Substitutions in a minibinder against SsgA

The target is the sporulation and cell division protein SsgA from Nocardioidaceae.

Target sequence: MARVVVDTAGWIRGETDAETVEVQMRYDPADPLAVTLAVRGPQGEDTWVFGRDLLADGLRSMVPVGEGAVQVQATSVLTEVSRADSSGAVTVLRLPWWNTREFIRLSQSEVPRGRELCDVDSWVTALTATQEP

Starting binder sequence: HELRVHFSPGAQKFRALLVLIKDHASSLEEIKQIVKNAIAELKKEDNPEYDHLISVLEEVLDEEYDDPQAMMNKLIEMHEQNFKPTIEEIN

Structure prediction before any mutation:
């Protein structure tokens, strides 16, 4: 199983004007439920870590998906990932839709949705099989 | 090992153009003008890596559209058909 990496330009919108950033999308099968967006702007680097299923569902939804601090929605050309901090301030990261779609597609080809924990289940089963009755 | 996805310089420019259109254009005339301006800027760069993109955009301008969404849909379709990524495996 391979790690998946997609580089893209993106746009970040906070409390000030919108600004261009470089984004690297990362998926590691060793952490199979999560995705990482490494965001590099003029002021430094920041990382966003959240559920792969949230990104995948938001990619297909014009209505925001997510009940926590991170929400995802899409247009025909963009995927928008919003993140609220503890004060309630919201930052929106805008990514090209096709880069996000390809990222999800490859990550799910490496580790299918619903099959992320098959190795853990096998290991737990092996551990329970060695217990004495 | 690692899979990296590569998009051509033309694909990257096309995506930026589509975002610009989505953000700023609401009529057929506005979309056409943005596309014409993009072709002009690409031609000024005189970079053969953009020749395919220029050809695709010119093809889109040559067609008739009923409304702005129809033209936007054609642009998206042409992007999908002509600018597929390549995948690099790194061991």
């Amino acid at each position: 199983m391979a790690r998946v990496v997609v580089d893209t330009a993106g746009w970040i919108r906070g409390e000030t004007d919108a600004e261009t950033v470089e984004v690297q999308m990362r998926y590691d099968p060793a952490d199979p439920l999560a995705v990482t967006l490494a965001v590099r702007g003029p002021q430094g680097e920041d990382t966003w870590v959240f559920g792969r299923d949230l990104l995948a569902d938001g990619l297909r939804s014009m209505v925001p998906v997510g009940e926590g601090a991170v929400q995802v929605q899409a247009t025909s050309v963009l995927t928008e990932v919003s993140r609220a901090d503890s004060s309630g301030a919201v930052t929106v990261l805008r990514l090209p839709w096709w880069n996000t779609r390809e990222f999800i597609r490859l990550s799910q080809s490496e580790v299918p949705r619903g099959r992320e924990l098959c190795d853990v289940d096998s290991w737990v089963t092996a551990l329970t099989a060695t217990q004495e009755p | 090992h690692e899979l990296r996805v590569h998009f051509s310089p033309g694909a990257q420019k096309f995506r930026a153009l589509l975002v610009l259109i989505k953000d700023h254009a609401s009529s057929l005339e506005e979309i056409k003008q943005i596309v014409k301006n993009a072709i002009a800027e690409l031609k000024k760069e005189d970079n053969p890596e953009y020749d395919h993109l220029i050809s695709v955009l010119e093809e889109v301008l040559d067609e008739e559209y009923d409304d702005p969404q129809a033209m936007m849909n054609k642009l998206i379709e042409m992007h999908e058909q002509n600018f597929k990524p390549t995948i690099e495996e790194i061991n």

All structures and binding effects here are model predictions, and experiments might show something different.

Round 1 makes E2→P, L3→F and E80→R in the binder. In its first strand, E2 touches the target's V5, while L3 meets the target's A2 and E110 and forms backbone hydrogen bonds with target R3 and V5. On the fourth helix, E80 forms a salt bridge with target R101. The variant is far inferior by the score and cannot be placed reliably. Proline may distort the strand and arginine may repel R101, but neither is tested alone.

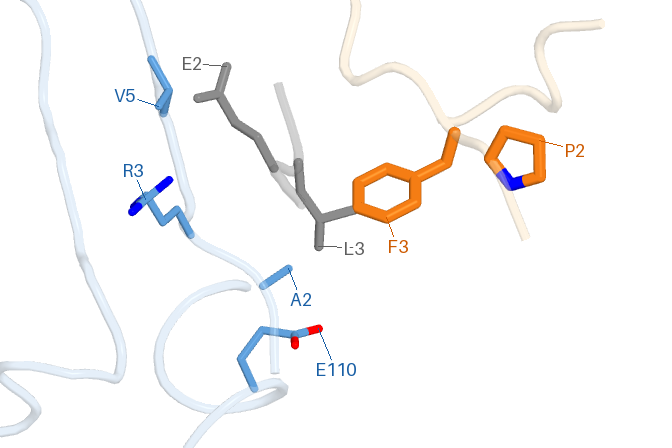
L3→F and E2→P overlaid on the earlier pose near target A2, R3, V5 and E110, with old side chains gray, new ones orange and target residues blue. The close-ups each come from a single predicted structure, whose polar contacts are dashed; the description keeps to bonds found in a majority of the models.

Round 2 combines R4→A, H79→F and E80→F. Binder R4 lies against the target's V5 and pairs with its D7, H79 touches its W98, and E80 pairs with its R101. The set is predicted to be very damaging, and the binding position becomes uncertain. Removing two salt bridges is a plausible cause.

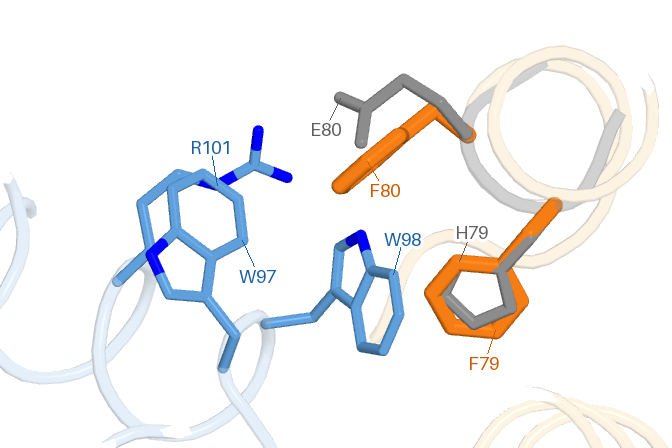
E80→F and H79→F overlaid on the earlier pose near target W97, W98 and R101.

Round 3 tries E2→K, V19→I and E80→D. V19, on the binder's first helix, rests against target W11 and L78, while the glutamates contact target V5 and R101. By the score this is far inferior, with no dependable arrangement of the complex. A reversed charge, added bulk or a shorter acid could each be responsible.

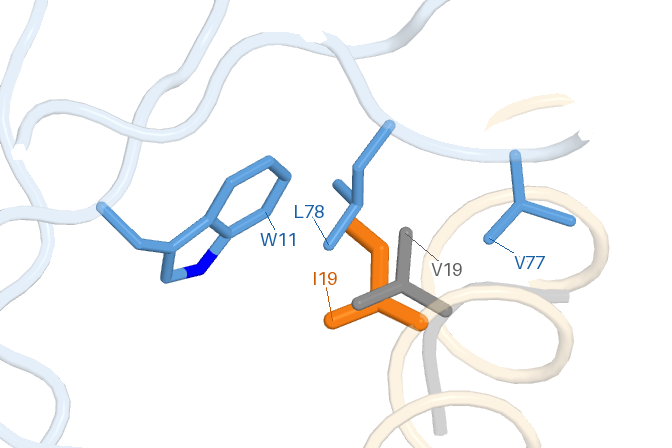
V19→I near target W11, V77 and L78.

Round 4 brings R4→K, H79→Q and E80→M, at positions that contact the target's V5 and D7, W98, and R101, respectively. Heavy damage is predicted, and the placement is again unreliable. Lysine keeps the positive charge, but methionine cannot form a salt bridge with R101, which may contribute.

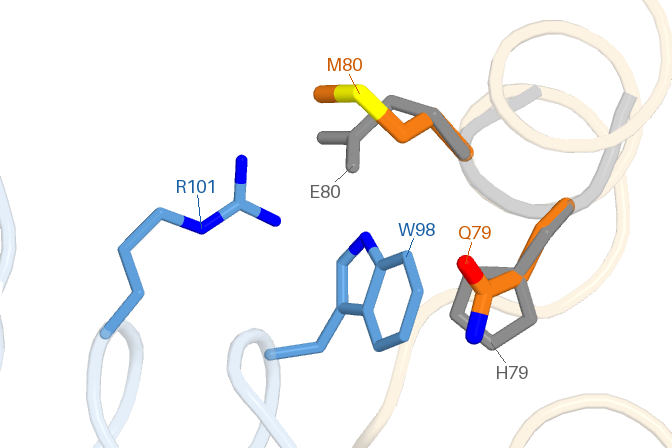
E80→M and H79→Q overlaid on the earlier pose near target W98 and R101.

Round 5 makes H1→S, R15→A and D62→K. Binder H1 touches target A2 and makes a backbone hydrogen bond with target R3. R15, on the first helix, lies against target P96, W98 and N99 and hydrogen bonds to N99. D62, on the third helix, has no lasting contact. The variant is far superior by the score and becomes the best design so far. S1 keeps the backbone bond, A15 touches only W98, and K62 makes no steady contact. Arginine may have been too bulky or too charged for its site, but the contacts do not explain the gain, and no single substitution can be credited.

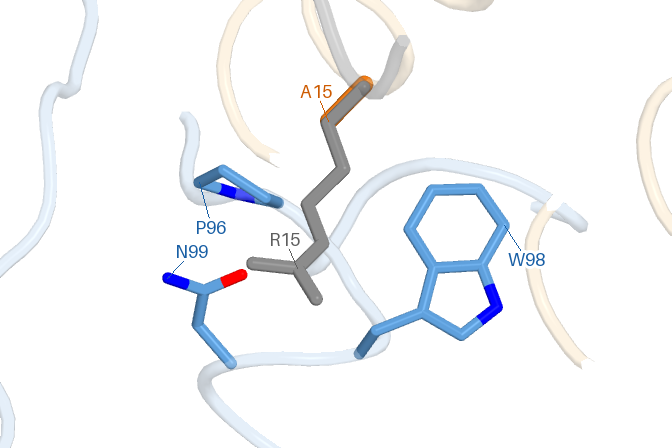
R15→A near target P96, W98 and N99.

Round 6 tests D23→A in this new design, where D23 on the first helix forms a salt bridge with target R94. The substitution is predicted to be damaging. A23 loses contact with the target, and although binder K22 gains a hydrogen bond to target S76, that apparently does not make up for the charge pair.

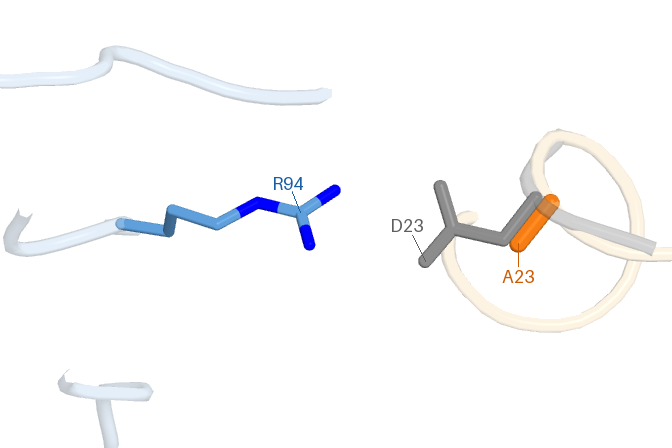
D23→A near target R94.

Round 7 combines E2→D, L3→A and I76→L. In the best design so far, E2 pairs with target R3 and touches target V5, L3 holds its original strand contacts, and I76 on the fourth helix meets target V77. The result is far inferior by the score, with no trustworthy binding position. Shortening two neighboring side chains may leave the strand poorly supported, though the leucine could also matter.

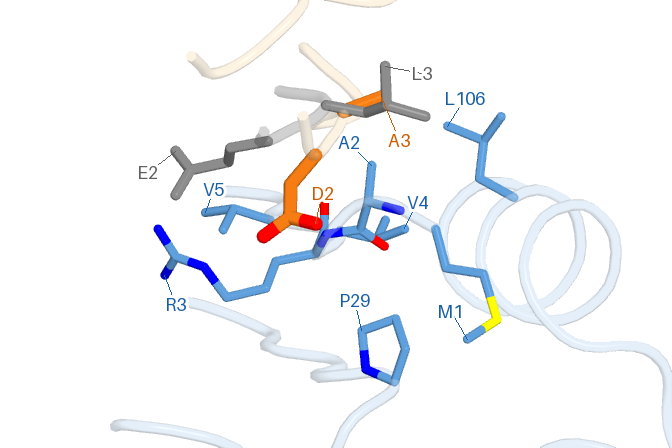
L3→A and E2→D overlaid on the earlier pose near target A2, R3, V5 and L106.

Round 8 introduces V5→I, F7→H and D23→T. Binder V5 hydrogen bonds through its backbone to target V5 and touches target V6 and E102. F7, in the following loop, meets target W98 and N99, and D23 pairs with target R94. Together the substitutions are predicted to be severely damaging, leaving the placement in doubt. Losing the acid at 23 probably contributes, as round 6 suggests.

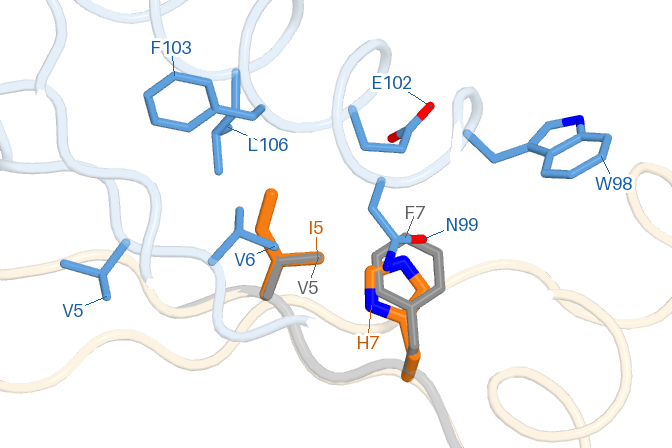
V5→I and F7→H near target V5, V6, W98, N99 and E102.

Round 9 makes E2→I, R4→K and E80→L. E2 and R4 flank the target's V5 and pair with its R3 and D7, respectively, while E80 here hydrogen bonds to its W98. The score rates this variant far inferior. I2 touches R3 and V5 without a salt bridge, K4 keeps only the pairing with D7, and L80 rests against W98. That tryptophan gains binder K84 and P85 as neighbors but loses A15 and L18, and target E102 trades binder V5 for F7. The nonpolar replacements seem to shift the interface without making up for the lost polar bonds.

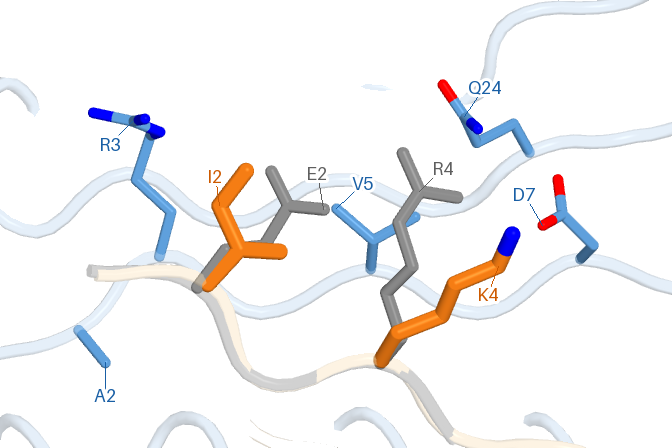
E2→I and R4→K near target R3, V5 and D7.

Round 10 isolates E2→A, replacing the side chain that pairs with target R3 and touches target V5. This is inferior by the score. The alanine only grazes target A2 and R3, and binder R4 also loses contact with target V5. Glutamate's charge and length both seem to help seat the strand.

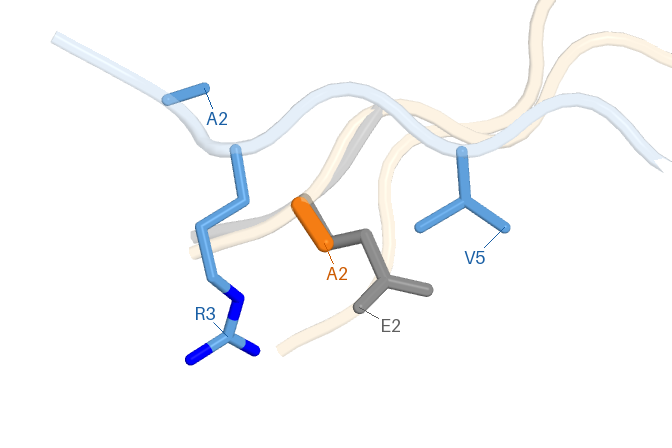
E2→A near target A2, R3 and V5.

Round 11 tests L3→Y, where leucine touches target A2 and E110 and bonds through its backbone to target R3 and V5. The prediction is that it is damaging. Tyrosine keeps all these contacts, yet binder A15 loses target W98. The larger ring may nudge the binder out of position, although the local contacts offer no explanation.

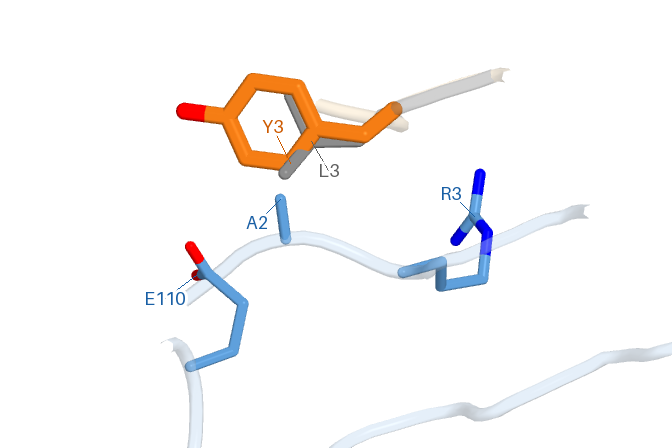
L3→Y near target A2, R3 and E110.

Round 12 combines R4→A, F7→V and D23→E. R4 contacts the target's V5 and D7, F7 its W98 and N99, and D23 its R94. By the score the variant is far inferior, and no reliable complex emerges. It gives up a salt-bridging arginine and an aromatic ring together, so it says little about glutamate at 23.

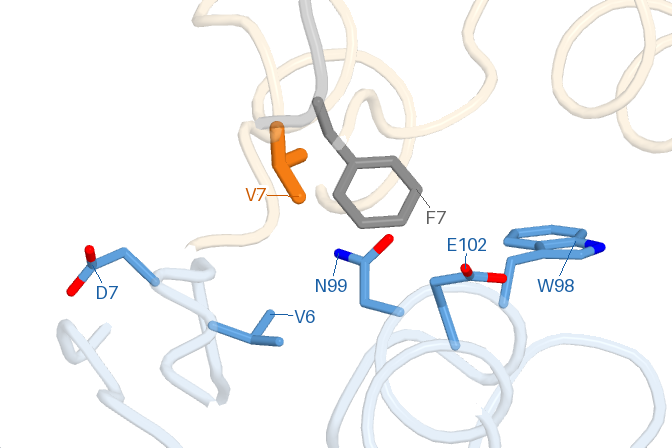
F7→V near target V6, D7, W98, N99 and E102.

Round 13 tries E2→D, L3→M and K22→V. E2 contacts the target's R3 and V5, L3 its A2 and E110 along with the strand backbone, and K22, on the first helix, its V77. The combination is predicted to be damaging. D2 keeps the salt bridge but misses V5, M3 keeps the backbone bonds but misses E110, and V22 still touches V77. Binder A15 again loses target W98. These small losses may add up to a looser fit.

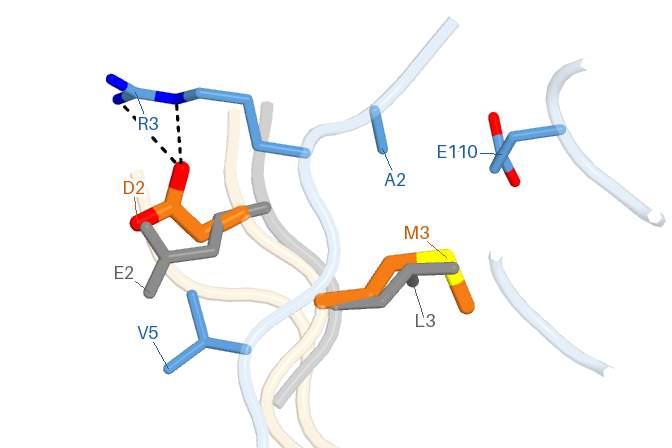
L3→M and E2→D near target A2, R3, V5 and E110.

Round 14 makes A15→Q, where alanine touches only target W98. The substitution is predicted to be advantageous and joins the best design so far. Glutamine keeps that contact and adds a hydrogen bond to target N99. It probably suits the site by restoring the bond that arginine made, with less bulk and no charge.

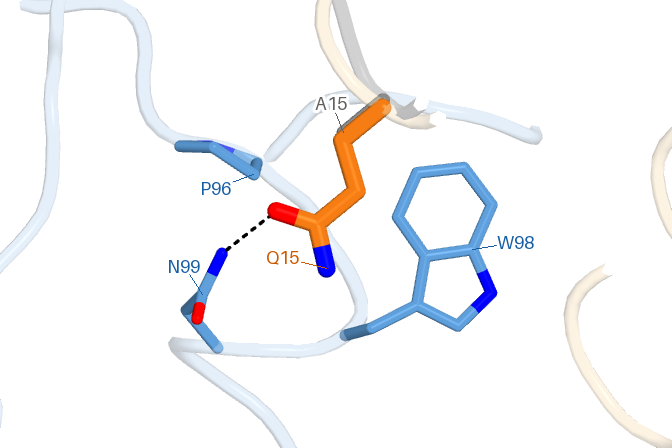
A15→Q near target P96, W98 and N99.

Round 15 tests E89→P in the binder's second strand, where glutamate has no lasting target contact. It is predicted to be tolerated, with essentially no change, and is not carried forward. Proline makes no steady contact either, which likely explains the indifference.

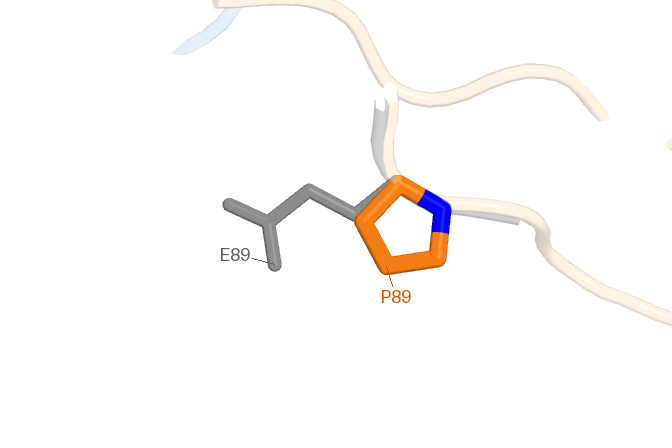
E89→P, with no target residue close enough to be drawn.

Round 16 combines H6→T, F7→Y and K22→E. H6, in the first strand, has no steady contact, F7 touches target W98, N99 and E102, and K22 meets target V77. The variant is superior by the score, and all three substitutions are kept. T6 brushes target D7, Y7 touches only N99, and E22 retains V77 while hydrogen bonding to target T75. Binder V5 gains a backbone bond to target D7, though L3 loses target A2 and I87 loses target L106. The longer strand pairing and the bond to T75 may outweigh those losses, but the contributions cannot be separated.

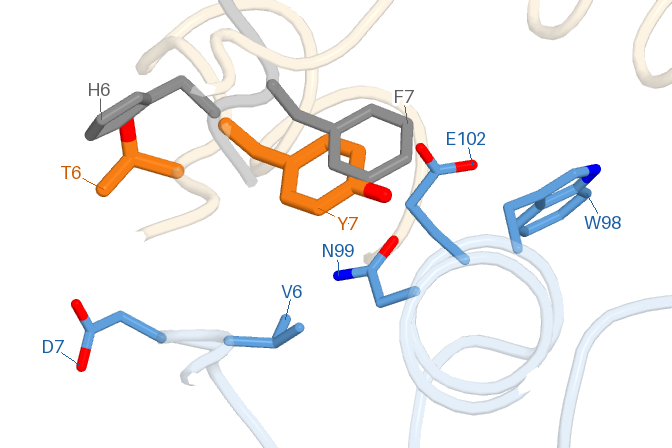
F7→Y and H6→T near target V6, D7, W98, N99 and E102.

The best design overall carries H1→S, H6→T, F7→Y, R15→Q, K22→E and D62→K. It is far superior to the start by the score, and its interface is predicted with confidence.

Final binder sequence: SELRVTYSPGAQKFQALLVLIEDHASSLEEIKQIVKNAIAELKKEDNPEYDHLISVLEEVLKEEYDDPQAMMNKLIEMHEQNFKPTIEEIN

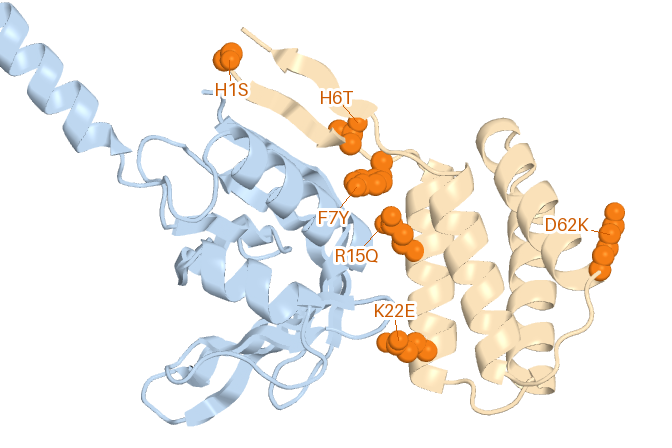
The whole final complex, with the target pale blue, the binder pale orange and side chains that differ from the start as orange spheres.

The predictions favor a binder whose first strand pairs with the target's backbone at R3, V5 and D7. Along that strand they favor glutamate at 2 to meet target R3, leucine over tyrosine at 3, and probably arginine at 4 to meet target D7. On the first helix, they favor neutral, hydrogen-bonding glutamine at 15 beside target W98 and N99, and aspartate at 23 opposite target R94.

With less direct support, the predictions favor an aromatic ring at binder position 7, glutamate at 22 near target T75, and glutamate at 80 near target R101. Binder L18, I76 and H79 surround target W98, and V19 covers target W11 and L78, though none is tested alone. The clearest things to avoid are removing the acids at 2 and 23 and placing a large ring at 3.